Side-chain replacements in a minibinder against a bacterial Nudix hydrolase domain-containing protein

The target was a Nudix hydrolase domain-containing protein from bacteria.

Target sequence: MKKYVLGFLFSEDLKYVVLIKKINPKWQRGLLNGVGGKIEDQESSSDAMVREFKEETGVLTEKQDWHCFAKINRPNFYEMDIYCAFSNFAFDAKSVEKEEVFILEKDKLPNNIIPNLRWLIPLALDKQVDFSRPVLINEISKELK

Starting binder sequence: DEEIDEELEEAIETFLWDIDWGTNQLLSIIQNPDKYDPRQYKRLIKLILLFILEAIKKFLSDLREIFEKQ

Computed backbone of the complex, before any changes:
């Protein structure tokens, strides 16, 4: 079972979000997503979130900056912990690696985003959901054979 | 006609993806309430319904824009 993290760093006024333009995997190529990647062996989920964000954007965060607000579970394929953070360090994000980094207005996102961001981003910013536990997202990708 | 207009095809695919995702999530919650936190699921149902509504509104707007160019 592969385990991943995905993180959305918002500006403190909630108007901006850091996204990256994916090169890999091929099905994501050219699409914008949050910053994330695979959790390594013997690495905690929150440590992976901090590591991936620094590797991709150059911004050093702390584990306590990241709140796991959702988990995607796709049985027999992968699990993904989805984080949000709120800091104006978002504006320090830079394209450090091959994948280009963007600081975008959340209400003016381009069409070339990973489709589930259209729901994940509004969810991260919802003020009525009780996030004391992450929201469970079950992706039943296919029983439609 | 040899191909669907690329703008029209993209609008249809986006709409179908959003509707498929939204309806599958809604059904998952309704048919399996035991798998969801009781403090969350009422709000989640509302959020999913609003997401579906926005997908429909976006699709209609896209169609109007595309057909007005033609």
């Amino acid at each position: 079972m592969k385990k991943y993290v995905l993180g959305f760093l918002f500006s403190e006024d909630l108007k901006y979000v850091v996204l990256i333009k994916k090169i890999n995997p091929k099905w994501q190529r050219g699409l914008l997503n949050g910053v994330g990647g695979k959790i390594e062996d013997q690495e905690s989920s929150s440590d992976a979130m901090v590591r991936e964000f620094k590797e991709e954007t150059g911004v050093l965060t702390e584990k306590q900056d990241w709140h796991c607000f959702a988990k995607i579970n796709r049985p027999n394929f992968y699990e993904m912990d989805i984080y949000c953070a709120f800091s104006n360090f978002a504006f320090d994000a830079k394209s450090v690696e091959k994948e280009e980094v963007f600081i975008l207005e959340k209400d003016k996102l381009p069409n070339n985003i990973i489709p589930n961001l259209r729901w994940l981003i509004p969810l991260a910013l919802d003020k009525q959901v009780d996030f004391s536990r992450p929201v469970l997202i079950n992706e039943i990708s296919k029983e439609l054979k | 006609d040899e191909e669907i207009d690329e703008e029209l095809e993209e609008a249809i695919e986006t709409f179908l993806w959003d509707i498929d995702w939204g309806t599958n999530q809604l059904l998952s919650i309704i048919q399996n309430p035991d798998k969801y936190d009781p403090r969350q699921y009422k709000r989640l149902i509302k959020l999913i319904l609003l997401f579906i509504l926005e997908a429909i509104k976006k699709f209609l707007s896209d169609l109007r824009e595309i057909f007005e160019k033609q």

None of these binders was made or tested, and every structure and binding effect is a prediction.

1. The first design put serine in place of the binder's Asp18, on helix 1, and lysine in place of Arg43, on helix 2. Judged against the template (the best binder so far, here the starting one), its predicted hold was far looser. Asp18 had formed a salt bridge with target Arg118, while Arg43 had paired with target Asp126 and rested against Gln128 and Val129. The new binder could not be placed reliably, and neither replacement could be blamed alone.

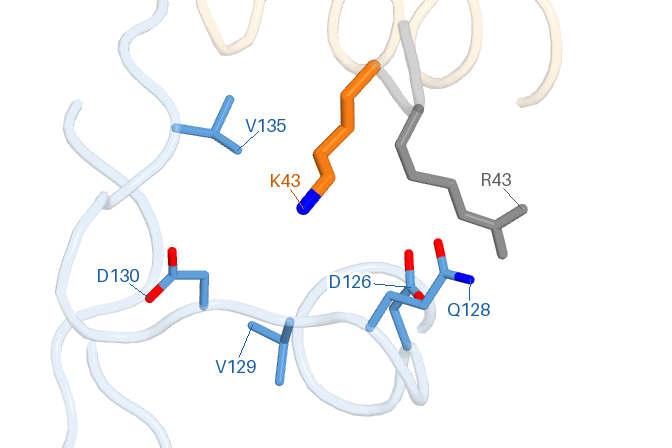
Lysine (orange) in place of Arg43 (gray), with target Asp126, Gln128, Val129, Asp130 and Val135 in blue. Each close-up shows one of several predicted models, with close polar atoms joined by dashes; the text follows the consensus of the predictions, so the two can differ.

2. Histidine went in place of the binder's loop residue Tyr36, and glutamate in place of Gln40 on helix 2. The pair amounted to a large downgrade in predicted binding. Tyr36 had only grazed target Leu136 and Asn138, whereas Gln40 had lain against target Val135 and hydrogen-bonded to the backbone of Asp130 and Arg133. No dependable pose emerged. Glutamate lacks glutamine's hydrogen-bond donor, a plausible cause, although that replacement was not isolated.

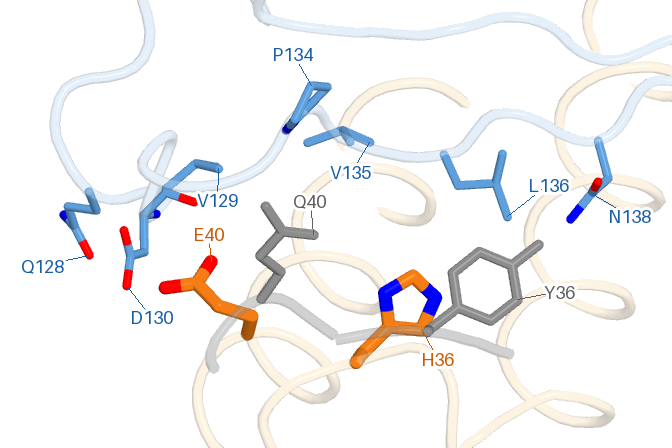
Glutamate in place of Gln40 and histidine in place of Tyr36, overlaid on the earlier pose near target Asp130, Val135, Leu136 and Asn138.

3. This design had tyrosine in place of Gln25 on helix 1 and aspartate in place of Arg39 on helix 2. The computed verdict was a loss. Gln25 had hydrogen-bonded to the backbone of target Asn138. Tyrosine instead lay against target Ile72, Trp119, Ile137 and Glu139, with hydrogen bonds to Asn116 and Glu139. Asp39 made no lasting contact, giving up arginine's salt bridge to target Asp130. The binder also shifted, moving its Trp21 off target Trp119, so tyrosine's added contacts came with disruption elsewhere.

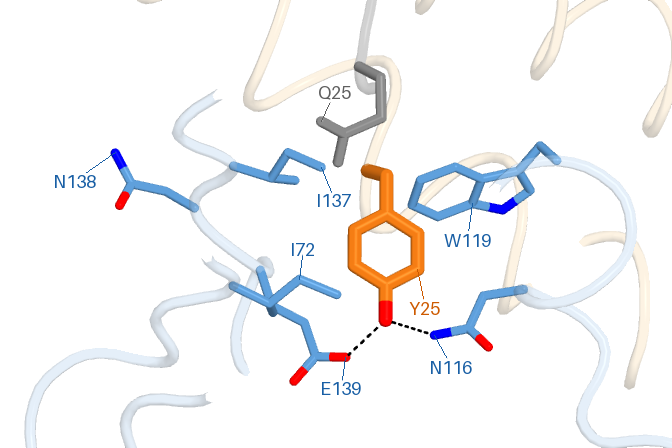
Tyrosine in place of Gln25, with target Ile72, Asn116, Trp119, Ile137, Asn138 and Glu139.

4. Lysine was tried alone in place of the binder's Arg39. In silico, it lowered affinity. Despite lying near the like charge of target Arg133, arginine had made a salt bridge to target Asp130 and a hydrogen bond to Ser132. Lysine merely leaned on Asp130. Positive charge was apparently insufficient without arginine's reach and its broad, hydrogen-bonding guanidinium group.

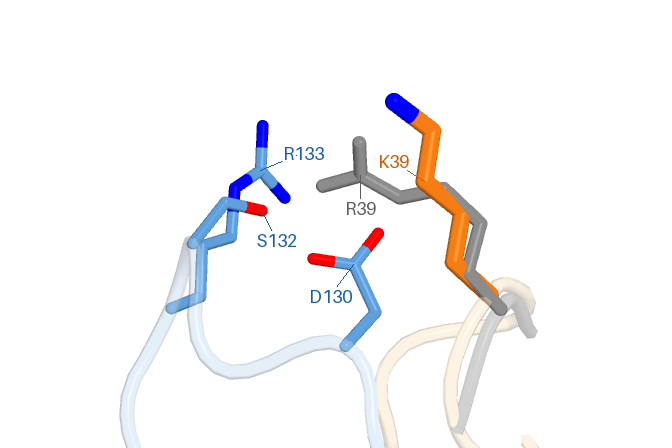
Lysine in place of Arg39, with target Asp130, Ser132 and Arg133.

5. With methionine in place of Ile48 on helix 2, the modelled grip was far weaker than the template's. Isoleucine had brushed target Trp119, and methionine found no stable partner. Binder Leu47 gained contact with target Leu123, but binder Arg39 and Gln40 lost hydrogen bonds to target Ser132 and Asp130, respectively, and binder Arg43 left target Val129. The stiffer, branched isoleucine may have helped seat the helix; its own light contact did not explain so large an effect.

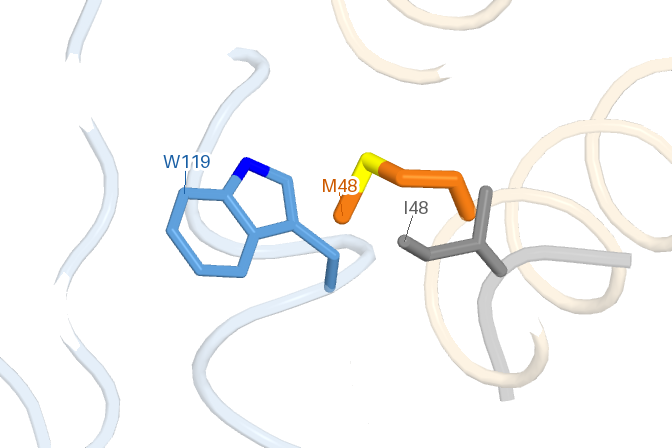
Methionine in place of Ile48, with target Trp119.

6. Arginine in place of the binder's Gln25 counted as a severe downgrade to predicted binding. Glutamine's neutral amide had bonded to the backbone of target Asn138, on a strand, whereas the arginine design had no convincing placement. A longer, charged side chain may have been a poor match for that backbone site.

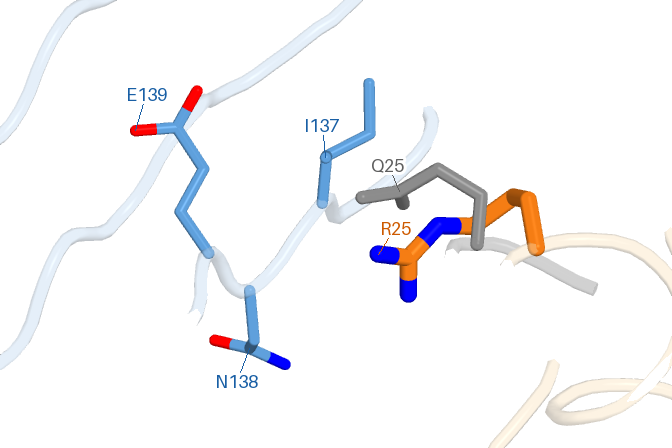
Arginine in place of Gln25, with target Ile137, Asn138 and Glu139.

7. Isoleucine went in place of the binder's Arg39, and the predicted verdict was a heavy loss. The complex could not be modelled with confidence. A short hydrocarbon branch could reproduce neither the salt bridge to target Asp130 nor the hydrogen bond to Ser132, which probably left this polar patch without a suitable partner.

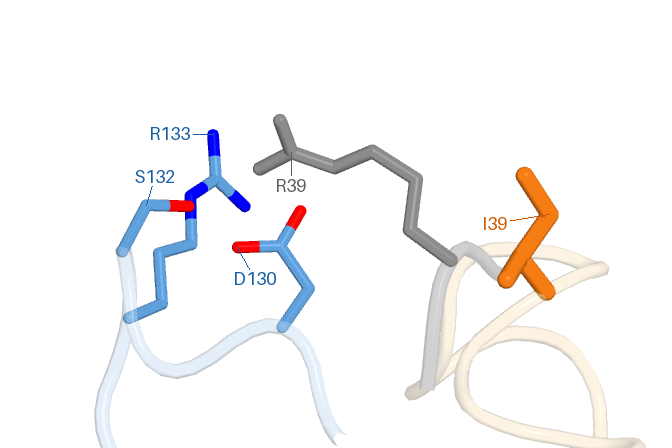
Isoleucine in place of Arg39, overlaid on the earlier pose beside target Asp130, Ser132 and Arg133.

8. The next design combined valine in place of Trp21 on helix 1 with tryptophan in place of Arg39 on helix 2. Computed affinity fell sharply. Trp21 had rested on target Trp119, and valine offered much less surface to bury, while tryptophan at position 39 had no charge to pair with target Asp130. Either could have done the harm, and there was no trustworthy pose to examine.

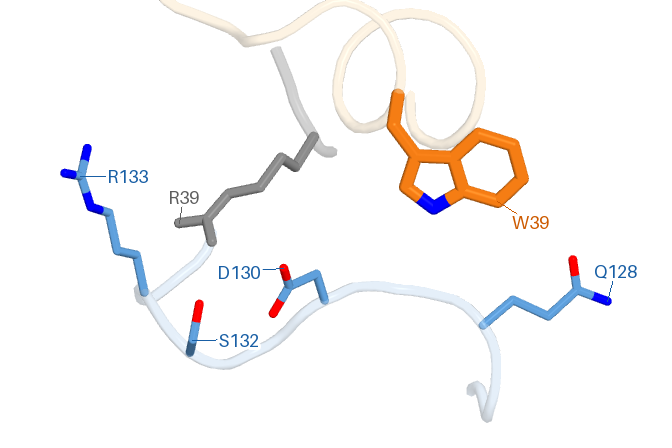
Tryptophan in place of Arg39, overlaid on the earlier pose beside target Gln128, Asp130, Ser132 and Arg133.

9. Tyrosine in place of Trp17 on helix 1 came with lysine in place of Arg43 on helix 2. Beside the template, this design was predicted to hold far more loosely. Trp17 had covered target Pro115 and Asn116, and Arg43 had bridged to target Asp126. The smaller ring may have covered its patch less well, but the pose was uncertain and the two effects could not be separated.

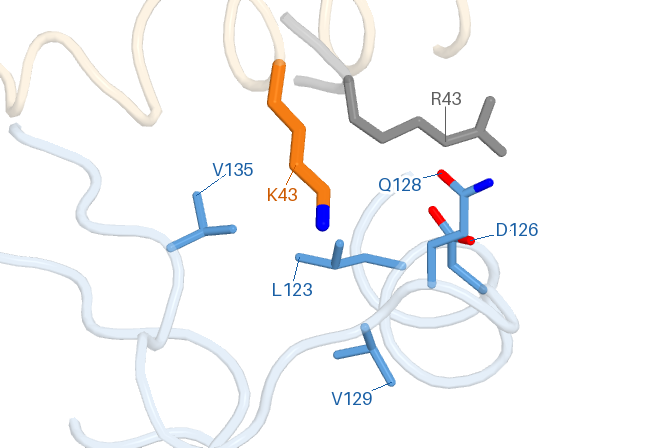
Lysine in place of Arg43, with target Leu123, Asp126, Gln128, Val129 and Val135.

10. The binder received asparagine in place of Gln25 and glutamine in place of Arg43. Together they were a downgrade to modelled binding. Asparagine, one carbon shorter, lost the backbone hydrogen bond and only skimmed target Ile137, Asn138 and Glu139. Gln43 stayed against target Gln128 and Val129 but could not keep the salt bridge to Asp126. The missing polar links presumably outweighed a new contact between binder Leu47 and target Leu123.

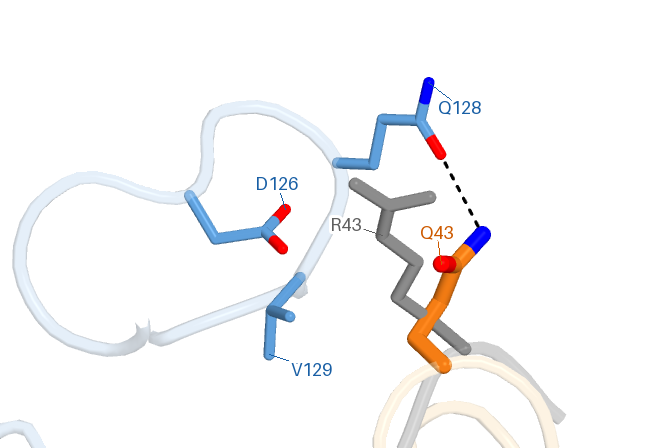
Glutamine in place of Arg43, with target Asp126, Gln128 and Val129.

11. For leucine in place of the binder's Asp18, the computed verdict was a loss. Leucine traded the salt bridge with target Arg118 for packing against Pro115, and binder Lys58 now lay close to the like charge of that arginine. The repulsion, or a bulky nonpolar group beside a charged site, may have cost more than the packing returned.

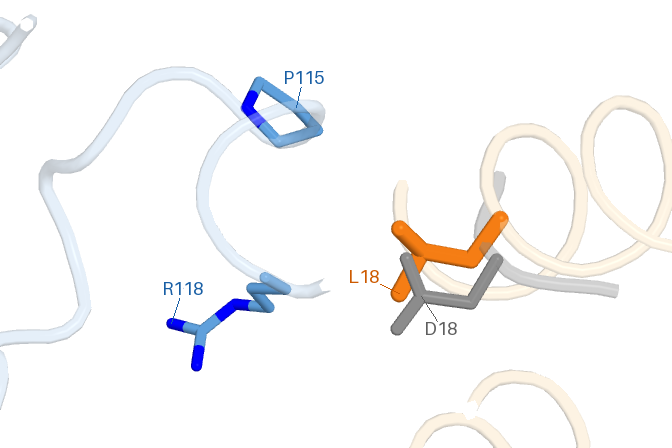
Leucine in place of Asp18, with target Pro115 and Arg118.

12. Glycine went in place of Phe51 on helix 2. In silico, affinity rose, and this design became the template. Phenylalanine had pressed against target Arg118 and Trp119, whereas glycine scarcely reached Arg118. Binder Trp17 gained target Leu31, and binder Trp21 exchanged target Trp119 for Trp27 and Ile114. Removing the bulky ring seemed to let helix 1 settle more favorably, even though binder Arg39 lost its bond to target Ser132 and binder Leu44 left target Val135.

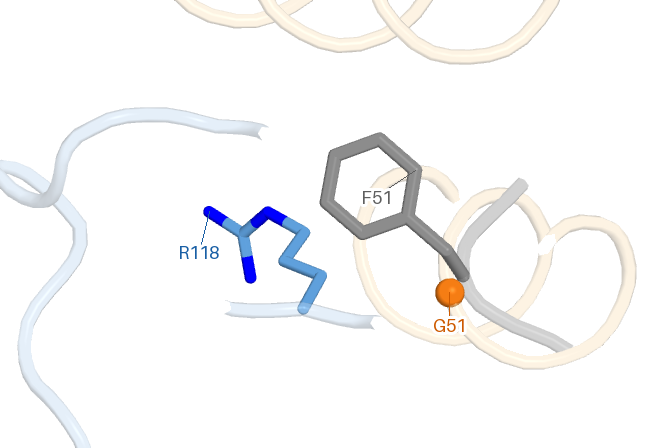
Glycine in place of Phe51 near target Arg118, with the old binder overlaid on the new pose.

13. Aspartate was put in place of the binder's Gln25. Judged against the Gly51 template, the predicted hold was much looser. Glutamine had been touching target Trp119 as well as bonding to the backbone of Asn138, and the new design found no reliable pose. Aspartate, shorter and unable to donate a side-chain hydrogen bond, probably served neither role.

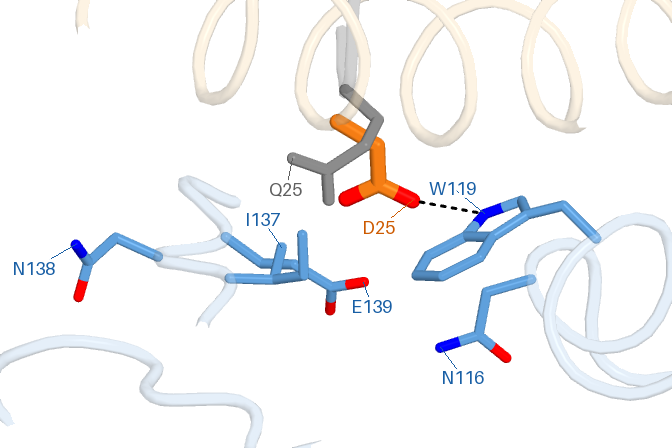
Aspartate in place of Gln25, with target Asn116, Trp119, Ile137, Asn138 and Glu139.

14. Isoleucine in place of the binder's Arg39 was tried again, now alongside Gly51. It was a major downgrade to expected binding and left the pose unresolved. In this template arginine had kept its salt bridge to target Asp130 without the bond to Ser132, which suggested that the serine contact was not the main reason arginine was preferred.

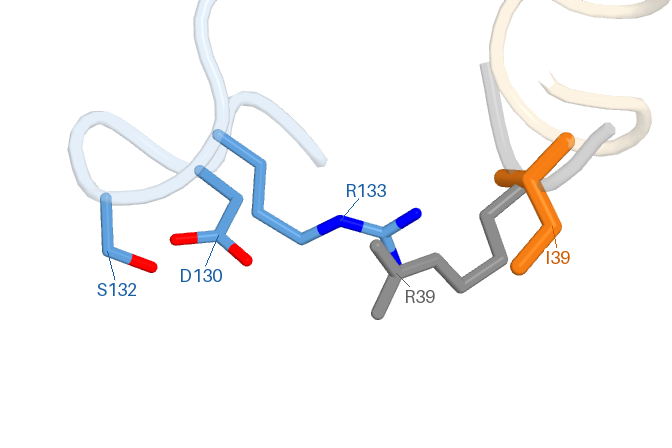
Isoleucine in place of Arg39, with target Asp130, Ser132 and Arg133.

15. Helix 2 took glutamine in place of Arg39 and valine in place of Ala55. The predicted verdict was a large loss. Glutamine was polar but lacked the charge to pair with target Asp130, and valine added bulk where alanine had just reached target Arg118. With no credible pose the cause stayed open, though the result agreed with the earlier replacements of Arg39.

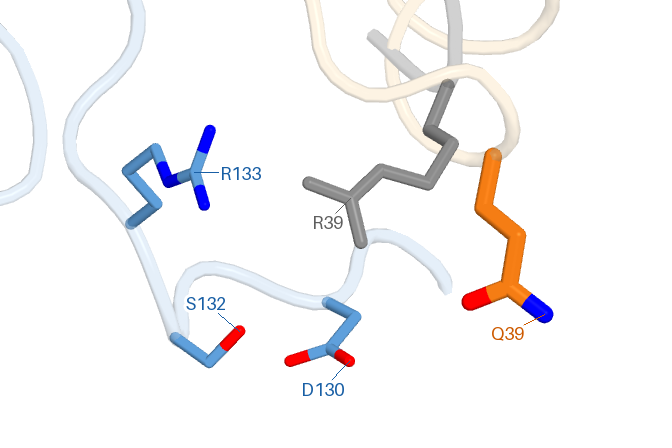
Glutamine in place of Arg39, with target Asp130, Ser132 and Arg133.

16. This design carried lysine in place of Arg43 and tyrosine in place of Leu47, a turn apart on helix 2. Computed affinity increased, and both joined Gly51 in the template. Lysine preserved the salt bridge to target Asp126 and the contact with Val129, and hydrogen-bonded to Gln128. Leucine had lain on target Pro122 and Leu123; tyrosine kept both, reached Trp119 and hydrogen-bonded to Asp126. Binder Trp17 also gained target Trp27, and binder Leu44 gained target Ile137. A ring with a polar tip plausibly suited this nonpolar patch with its acidic edge, but the gain belonged to the pair.

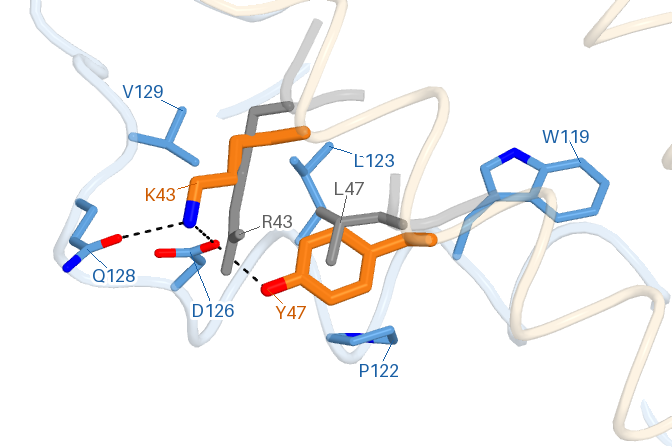
Tyrosine in place of Leu47 and lysine in place of Arg43, with target Trp119, Pro122, Leu123, Asp126, Gln128 and Val129.

17. Helix 1 took threonine in place of Asp18 and valine in place of Ile29. The modelled hold was firmer than the template's, and both were kept. Threonine gave up the salt bridge to target Arg118 and sat against Pro115, while position 29 had no persistent contact before or after. Binder Thr14, Trp21 and Lys43 picked up target Asn111, Trp119 and Leu123, respectively. Against that, binder Gln25 left target Trp119, and binder Ser28 and Gln40 each lost a hydrogen bond to the target backbone. Leucine at position 18 had made the same trade and fared worse, so threonine's smaller, polar side chain may have fitted better, though the different template and Val29 clouded the comparison.

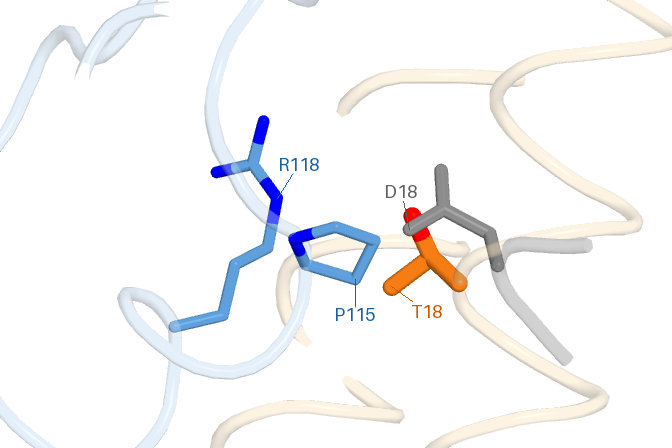
Threonine in place of Asp18, with target Pro115 and Arg118.

Design 17 was the best overall and was predicted to bind far better than the starting binder. It carried Thr18, Val29, Lys43, Tyr47 and Gly51.

Final binder sequence: DEEIDEELEEAIETFLWTIDWGTNQLLSVIQNPDKYDPRQYKKLIKYILLGILEAIKKFLSDLREIFEKQ

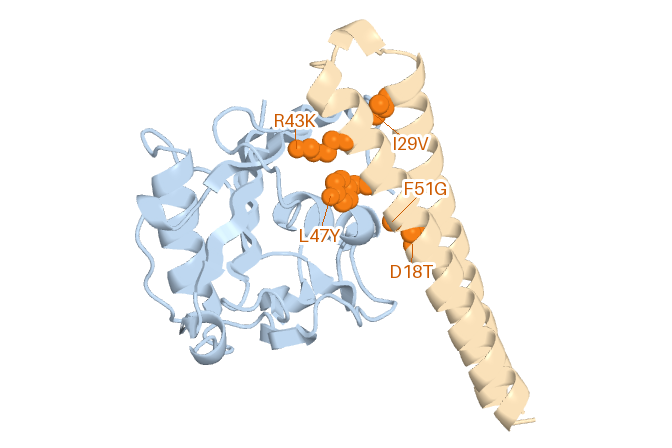
The final complex, with the target in pale blue, the binder in pale orange and the side chains that differ from the start as orange spheres.

On helix 1, the predictions favored large aromatic side chains at positions 17 and 21, although neither was varied alone. Binder Trp17 ended against target Trp27, Leu31 and Pro115, and binder Trp21 against target Trp27, Ile114, Pro115, Asn116 and Trp119. Position 18 accommodated a small polar residue and did not require a salt bridge. Position 25 did best as glutamine, bonded to the backbone of target Asn138.

On helix 2, they favored glutamine at 40 for the backbone of target Arg133, a positive charge at 43 for target Asp126, and tyrosine at 47, introduced together with Lys43, for target Pro122, Leu123 and Asp126. Binder Leu44 supplied nonpolar packing on target Val135 and Ile137, as binder Ile48 did on target Trp119. At 51, glycine was preferred to phenylalanine. Every design that replaced binder Arg39 fared worse, yet its salt bridge to target Asp130 was not among the final contacts, so that preference was only partly explained. Nearby, binder Asp37 paired with target Arg133, while farther along the helix binder Lys58 and Asp62 met target Asn111.

The predictions argued against replacing the binder's Arg39 or Gln25, even with close relatives, and against leucine at 18, methionine at 48 or a return to the bulky ring at 51.